A tyrosine on a helix marks this site on a DUF4279 domain-containing protein from Bacteroidales, with hydrophobic side chains and a glutamate-rich strand nearby. The binder is a nanobody, numbered sequentially along its chain. All structures and effects described here come from computation, not experiment.

Target sequence: MKKYIYNLQISCSAEEQLDEVSKLLRIEPTKRIGNIWCLEVEETESDEYFDFVDYFLSILEGKFALLELIGVAKSDINIWFLYQYEGQCNIEFSANDLKLLGTSGVRLCISCWPSG

Starting nanobody: QVQLVETGGGLVQAGGSLRLSCAASGRTISKLSVAWFRQAPGTEREFVALIFGKSATIYADSVKGRFVISRDNDKNMAYLQMNSLKSEDTAIYYCGAVEKLPSGRALTPDGYDYWGQGTQVTVSS

Co-folded model of the target and the binder:
Amino acid sequence: MKKYIYNLQISCSAEEQLDEVSKLLRIEPTKRIGNIWCLEVEETESDEYFDFVDYFLSILEGKFALLELIGVAKSDINIWFLYQYEGQCNIEFSANDLKLLGTSGVRLCISCWPSG
Amino acid sequence: QVQLVETGGGLVQAGGSLRLSCAASGRTISKLSVAWFRQAPGTEREFVALIFGKSATIYADSVKGRFVISRDNDKNMAYLQMNSLKSEDTAIYYCGAVEKLPSGRALTPDGYDYWGQGTQVTVSS
């Protein structure tokens, strides 16, 4: 069974910032990794993966200036795609998602490994 | 409009399992984002799990690895499989749904337009 994990991760310098990020984005993290605010989405039953770029960037939309005010720079924000593949590792991004990422200045991180 | 009915609640011993069902009518469940929330006495409704898009899911950290949310489009049903139940899981469980999930309010009750009546889950030690 294919398993995809998608994370929006925001590296904070102090625990107080995690609460501030939650208030600003109006969404609670699903987990905290030290001082990293993490919203994790999982997917296990699809032949094509979820459009996590659009989803995570929509959460951040209009918020970058406000995040800067509380000490969170764009360089502190990472979108992760974690993918365990079978056979061939094929990953596809739409032209629109690549444009959104480039315009946003948010880093995309990919970690993939073979099953079995 | 959309109507939701929860079933499957009950009394279970700690370590046990239950499967909650949420029957949708008035709209196909494949076009809905569906979430489970729970409310213990004296608390606000707390996010539990969400399924949206084709098969994307989000879980509260307190239930991750123990609960599984799913949809069955043919039966127009959503489910919450609850395993390794603990006493702190005791609550009224509510099924909520929305056609267009607001990105900033997905894990709070105000992001959802339709609600069931709730089903009681009681976990005894």

In the starting model, the binder's CDR2 rests Phe52 against the target's Tyr55, Val41 and Phe50, and pairs the Thr57 backbone with that of target Glu42. From CDR3, Ser103 meets target Ile59 and Leu107 meets target Ile27. Substitutions always refer to the binder.

After I58Y and L107I, predicted affinity falls far below that of the starting design. Ile58 packs on the target's Leu39 and Val41, and Leu107 on its Ile27, but the variant has no reliable pose. A bulky ring or altered branching may disturb these hydrophobic fits.

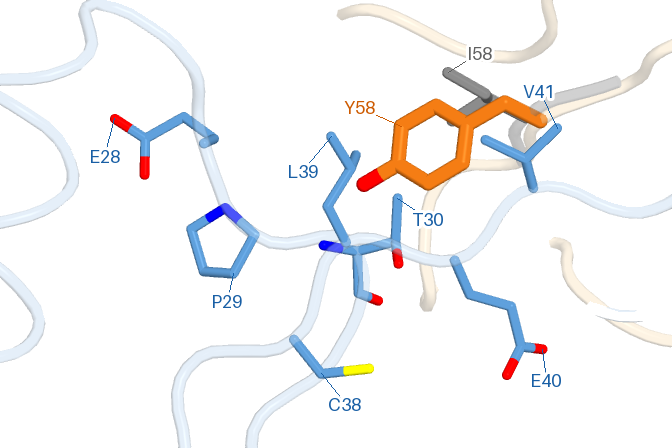
I58Y is overlaid on the earlier pose near target Leu39 and Val41, with the old side chain gray, the new one orange and target residues blue. Throughout, dashed lines are the polar contacts of just the one model drawn; the text goes by what most predictions agree on, which may be fewer bonds.

For R105W with L107D, the computed change in binding is a large decrease. Arg105 no longer faces the like-charged target Arg26, but a carboxylate replaces the leucine against target Ile27, plausibly a poor exchange. The model finds no convincing placement.

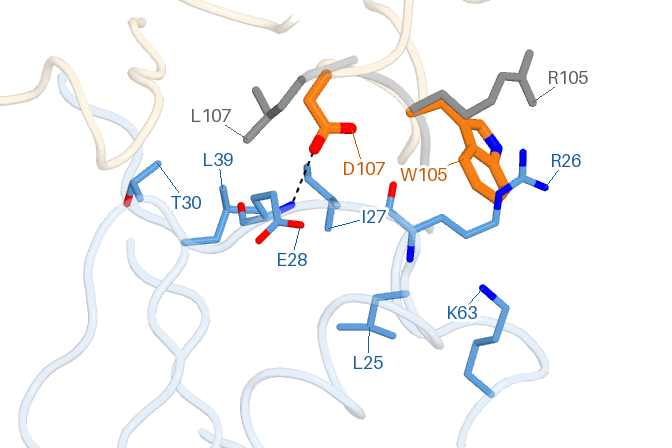
R105W and L107D are shown near target Arg26 and Ile27.

F52Y and S55T are made together, and the predicted outcome is a steep decline. Phe52 lies against hydrophobic target side chains, and Ser55 hydrogen-bonds to target Glu43. The added hydroxyl or methyl group may fit poorly, though the uncertain pose cannot show which.

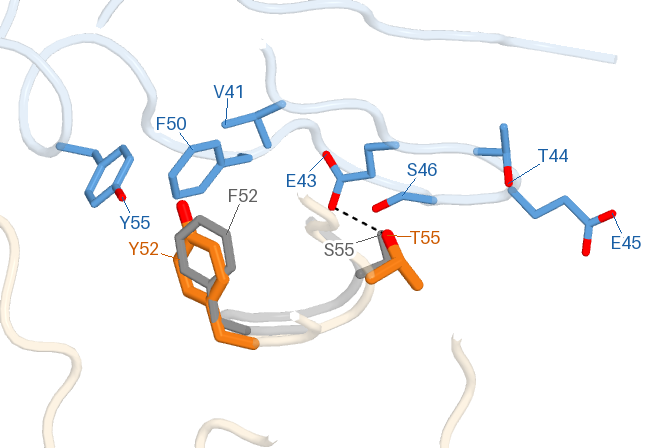
F52Y and S55T are shown with target Val41, Glu43, Phe50 and Tyr55.

With A56R and I58W, modelled affinity is greatly lowered. Ala56 sits against target Phe50 and Ile58 against the target strand. Both replacements are much larger, so crowding could explain why no dependable complex emerges.

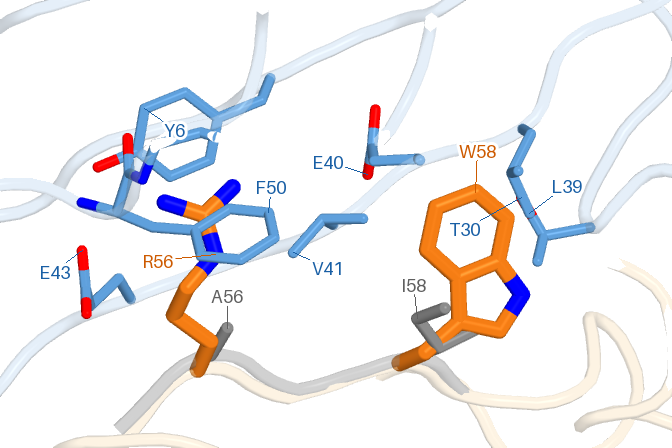
A56R and I58W are overlaid on the earlier pose near target Leu39, Val41 and Phe50.

The S33A and S103A variant is expected to bind more strongly, and becomes the best design so far. Position 33 has no consistent target contact in either form. Ala103 keeps the serine's contact with target Ile59 and adds Ser58. A methyl group may suit this helix surface better than a hydroxyl, although neither substitution is tested alone.

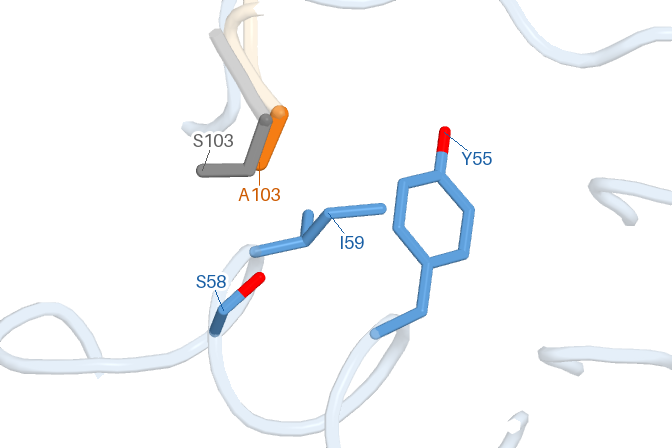
S103A is shown beside target Tyr55, Ser58 and Ile59.

After A56G and G104P, the model predicts a large loss of affinity and gives no trustworthy pose. Glycine removes the methyl group that meets target Phe50. Proline restricts the CDR3 backbone where Gly104 grazes target Leu25, Arg26 and Ile27.

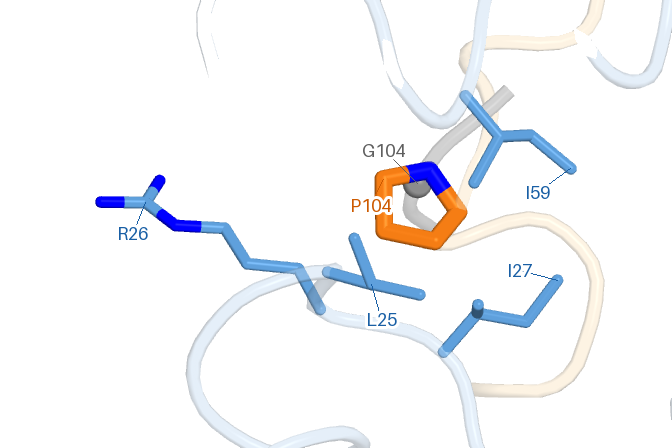
G104P is overlaid on the earlier pose near target Leu25, Arg26 and Ile27.

For S55R with A56Y, predicted binding drops sharply. Arginine might in principle complement target Glu43, but the complex becomes uncertain. The small Ser55 and Ala56 probably allow a closer approach to target Glu43 and Phe50.

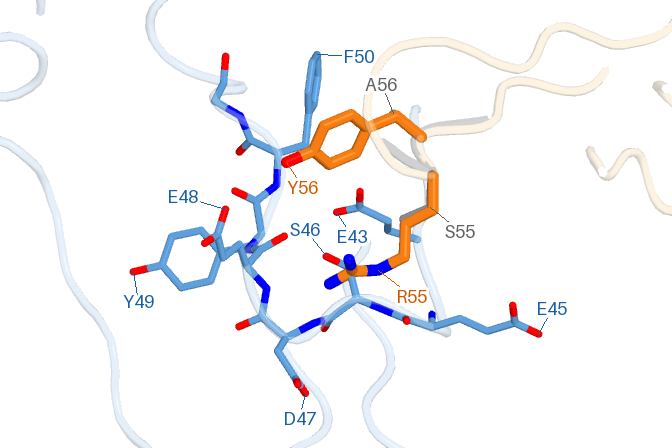
S55R and A56Y are overlaid on the earlier pose near target Glu43, Glu48 and Phe50.

S55L and I58F together bring a large computed decline. Leucine lacks the hydroxyl that bonds to target Glu43, and phenylalanine puts another ring where isoleucine fits the target strand. Either could account for the lack of a settled pose.

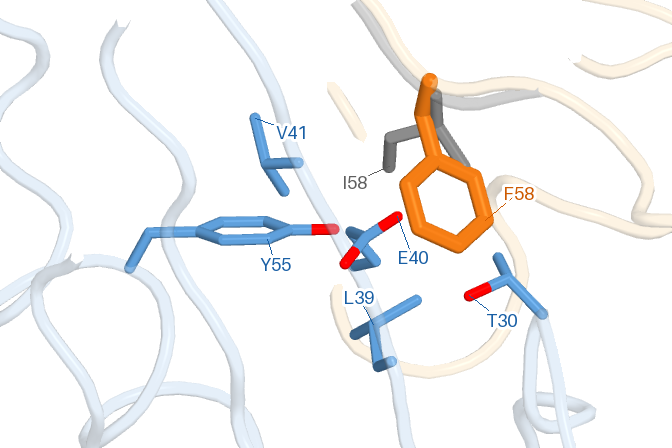
I58F is overlaid on the earlier pose near target Leu39, Val41 and Tyr55.

With T57N and A103L, expected affinity is much reduced and the placement is unreliable. Thr57 hydrogen-bonds to the backbone of target Glu42, and asparagine favors strand geometry less. Leucine may also be too large where Ala103 meets target Ser58 and Ile59.

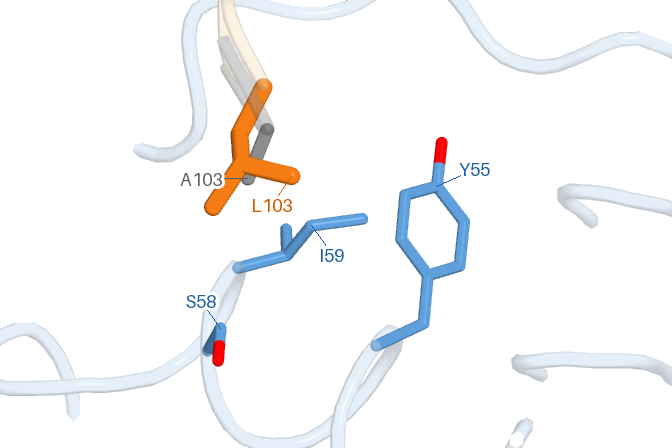
A103L is shown beside target Tyr55, Ser58 and Ile59.

The S55P and L107V variant is predicted to bind far more weakly, with no credible pose. Proline removes the hydroxyl directed at target Glu43 and constrains CDR2, while valine may be too short to cover target Ile27.

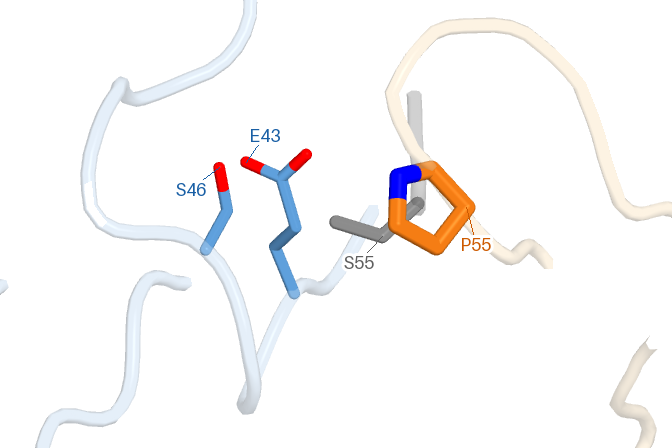
S55P is overlaid on the earlier pose near target Glu43 and Ser46.

After G104T and T108S, the binder shows a predicted gain in affinity, and both substitutions are carried forward. Thr104 adds target Ile59 to the glycine's light contacts, while position 108 stays without a lasting contact. Elsewhere, binder Asp61 pairs its backbone with target Thr30 and packs on Lys31, and binder Ala103 reaches target Tyr55. The benefit may therefore come indirectly, from a shift in seating.

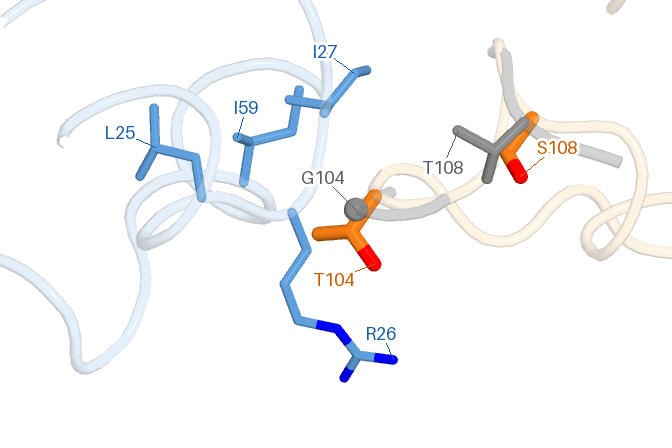
G104T and T108S are shown with target Leu25, Arg26, Ile27 and Ile59.

For F52L with K54L, the modelled change is a large decrease. Leucine removes the ring lying against target Val41, Phe50 and Tyr55. Lys54 only brushes target Glu43, Ser46 and Glu48 at this stage, but its charge suits that acidic region. No well-defined complex remains.

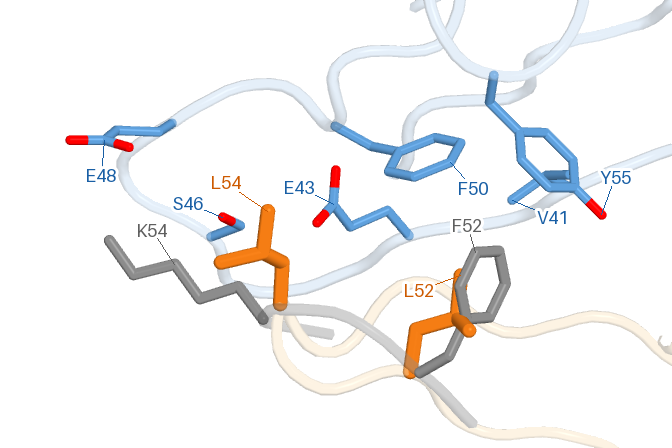
F52L and K54L are shown with target Glu48, Phe50 and Tyr55.

Combining F52W and I58T leads to a severe predicted decline, and the pose is doubtful. Tryptophan enlarges the ring at the target's aromatic cluster, and threonine puts a smaller, polar group against target Val41. Both sites may need a close match in shape.

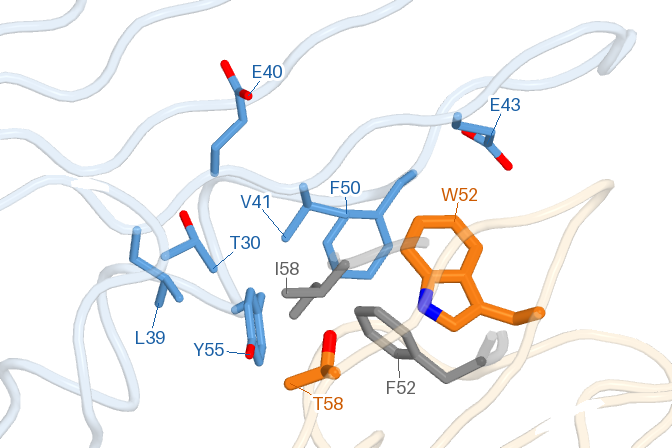
F52W and I58T are shown with target Val41, Phe50 and Tyr55.

With A56Y and Y59A, computed affinity is far lower and no placement is dependable. Tyrosine again replaces the small side chain against target Phe50. Binder Tyr59 only skims target Thr30 and Glu42, though it may support the nanobody's own fold.

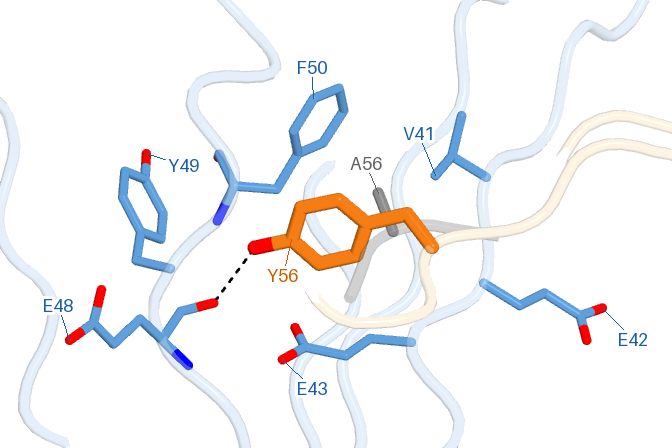
A56Y is overlaid near target Glu43, Tyr49 and Phe50.

The R105L and A106S variant is expected to bind much more strongly, and becomes the best design so far. Leu105 makes no regular target contact but removes the positive charge near target Arg26. Ser106 packs on and hydrogen-bonds to target Tyr55, which alanine hardly reaches. Binder Ser55 and Ala56 gain backbone hydrogen bonds to target Glu43, and Ile58 reaches target Tyr55. Binder Asp61 loses its contacts with target Thr30 and Lys31, while Lys64 leaves the like-charged Lys31. Reduced repulsion and the new bonds may both contribute.

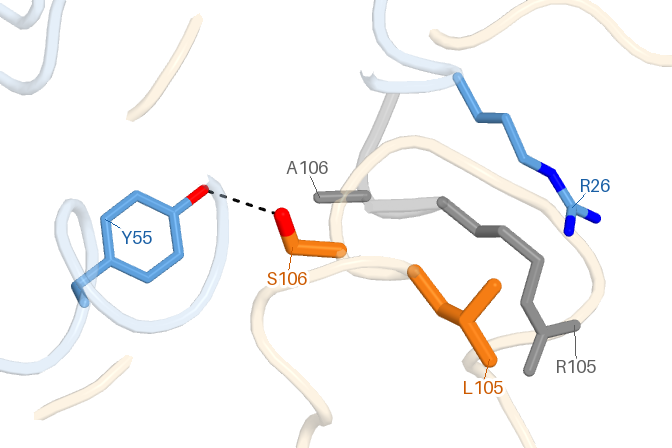
R105L and A106S are shown with target Arg26 and Tyr55.

After T104S and D110E, predicted affinity is about level with the best design so far, and neither substitution is kept. Ser104, like threonine, touches the target only lightly. Glu110 forms a salt bridge with target Arg26, where Asp110 has no steady contact. However, binder Lys54 loses its salt bridge to target Glu48, and the backbone bonds to Glu43 disappear, perhaps cancelling the gain.

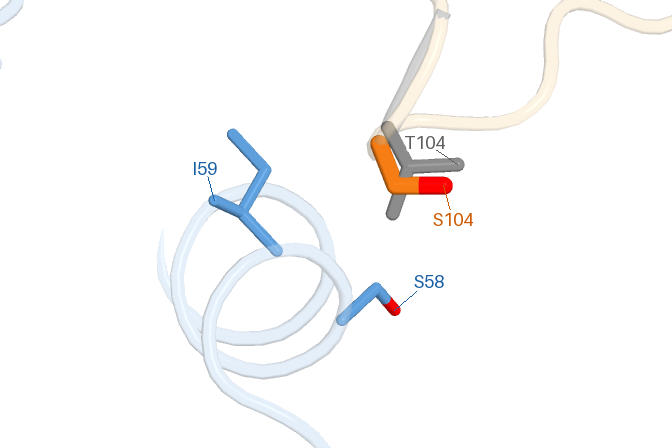
T104S is shown near target Ser58 and Ile59.

For K54Y with L107I, the predicted change in binding is a large decrease. Tyr54 packs on target Ser46 and Glu48 but cannot form the lysine's salt bridge. Ile107 retains target Ile27 and adds Glu28. Binder Asp61 regains target Thr30 and Lys31, and Lys64 forms a salt bridge with target Glu42. These gains apparently fail to offset the lost Glu48 bridge, backbone bonds to Glu43, and packing of binder Ile58 on target Leu39.

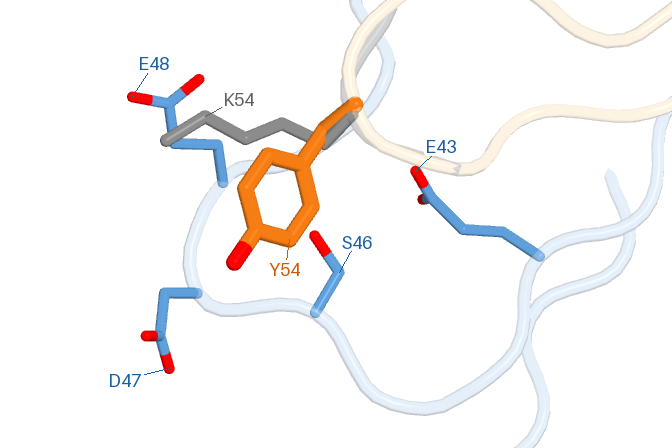
K54Y is shown near target Glu43, Ser46 and Glu48.

The best design overall carries S33A, S103A, G104T, R105L, A106S and T108S. Its interface is modelled with confidence, and its predicted binding is far better than that of the start.

Final nanobody: QVQLVETGGGLVQAGGSLRLSCAASGRTISKLAVAWFRQAPGTEREFVALIFGKSATIYADSVKGRFVISRDNDKNMAYLQMNSLKSEDTAIYYCGAVEKLPATLSLSPDGYDYWGQGTQVTVSS

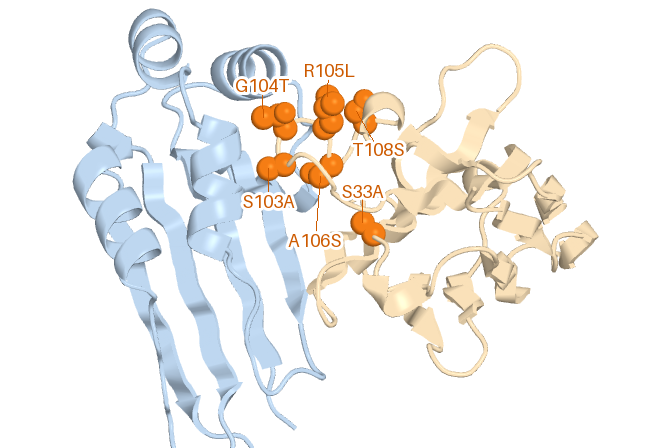
The whole final complex is shown with the target pale blue, the binder pale orange and the side chains that differ from the start as orange spheres.

The predictions favor a binder that surrounds target Tyr55 with Phe52, Ile58, a small Ala103 and a hydrogen-bonding Ser106. Along the target's acidic stretch, they favor Ser55 and Ala56 close to Glu43, Thr57 paired with the Glu42 backbone, and positive side chains at binder positions 54 and 64 for Glu48 and Glu40. Hydrophobic contact also comes from binder Ala56 on target Phe50, Ile58 on target Leu39 and Val41, and Leu107 on target Ile27.

The predictions argue against a positive charge near target Arg26, bulky side chains at binder positions 55, 56, 58 and 103, and even conservative replacements of Phe52 or Leu107. Every variant that alters CDR2 fares far worse in the models, whereas every improvement includes a CDR3 change. Because the substitutions come in pairs, these preferences for individual positions remain inferences.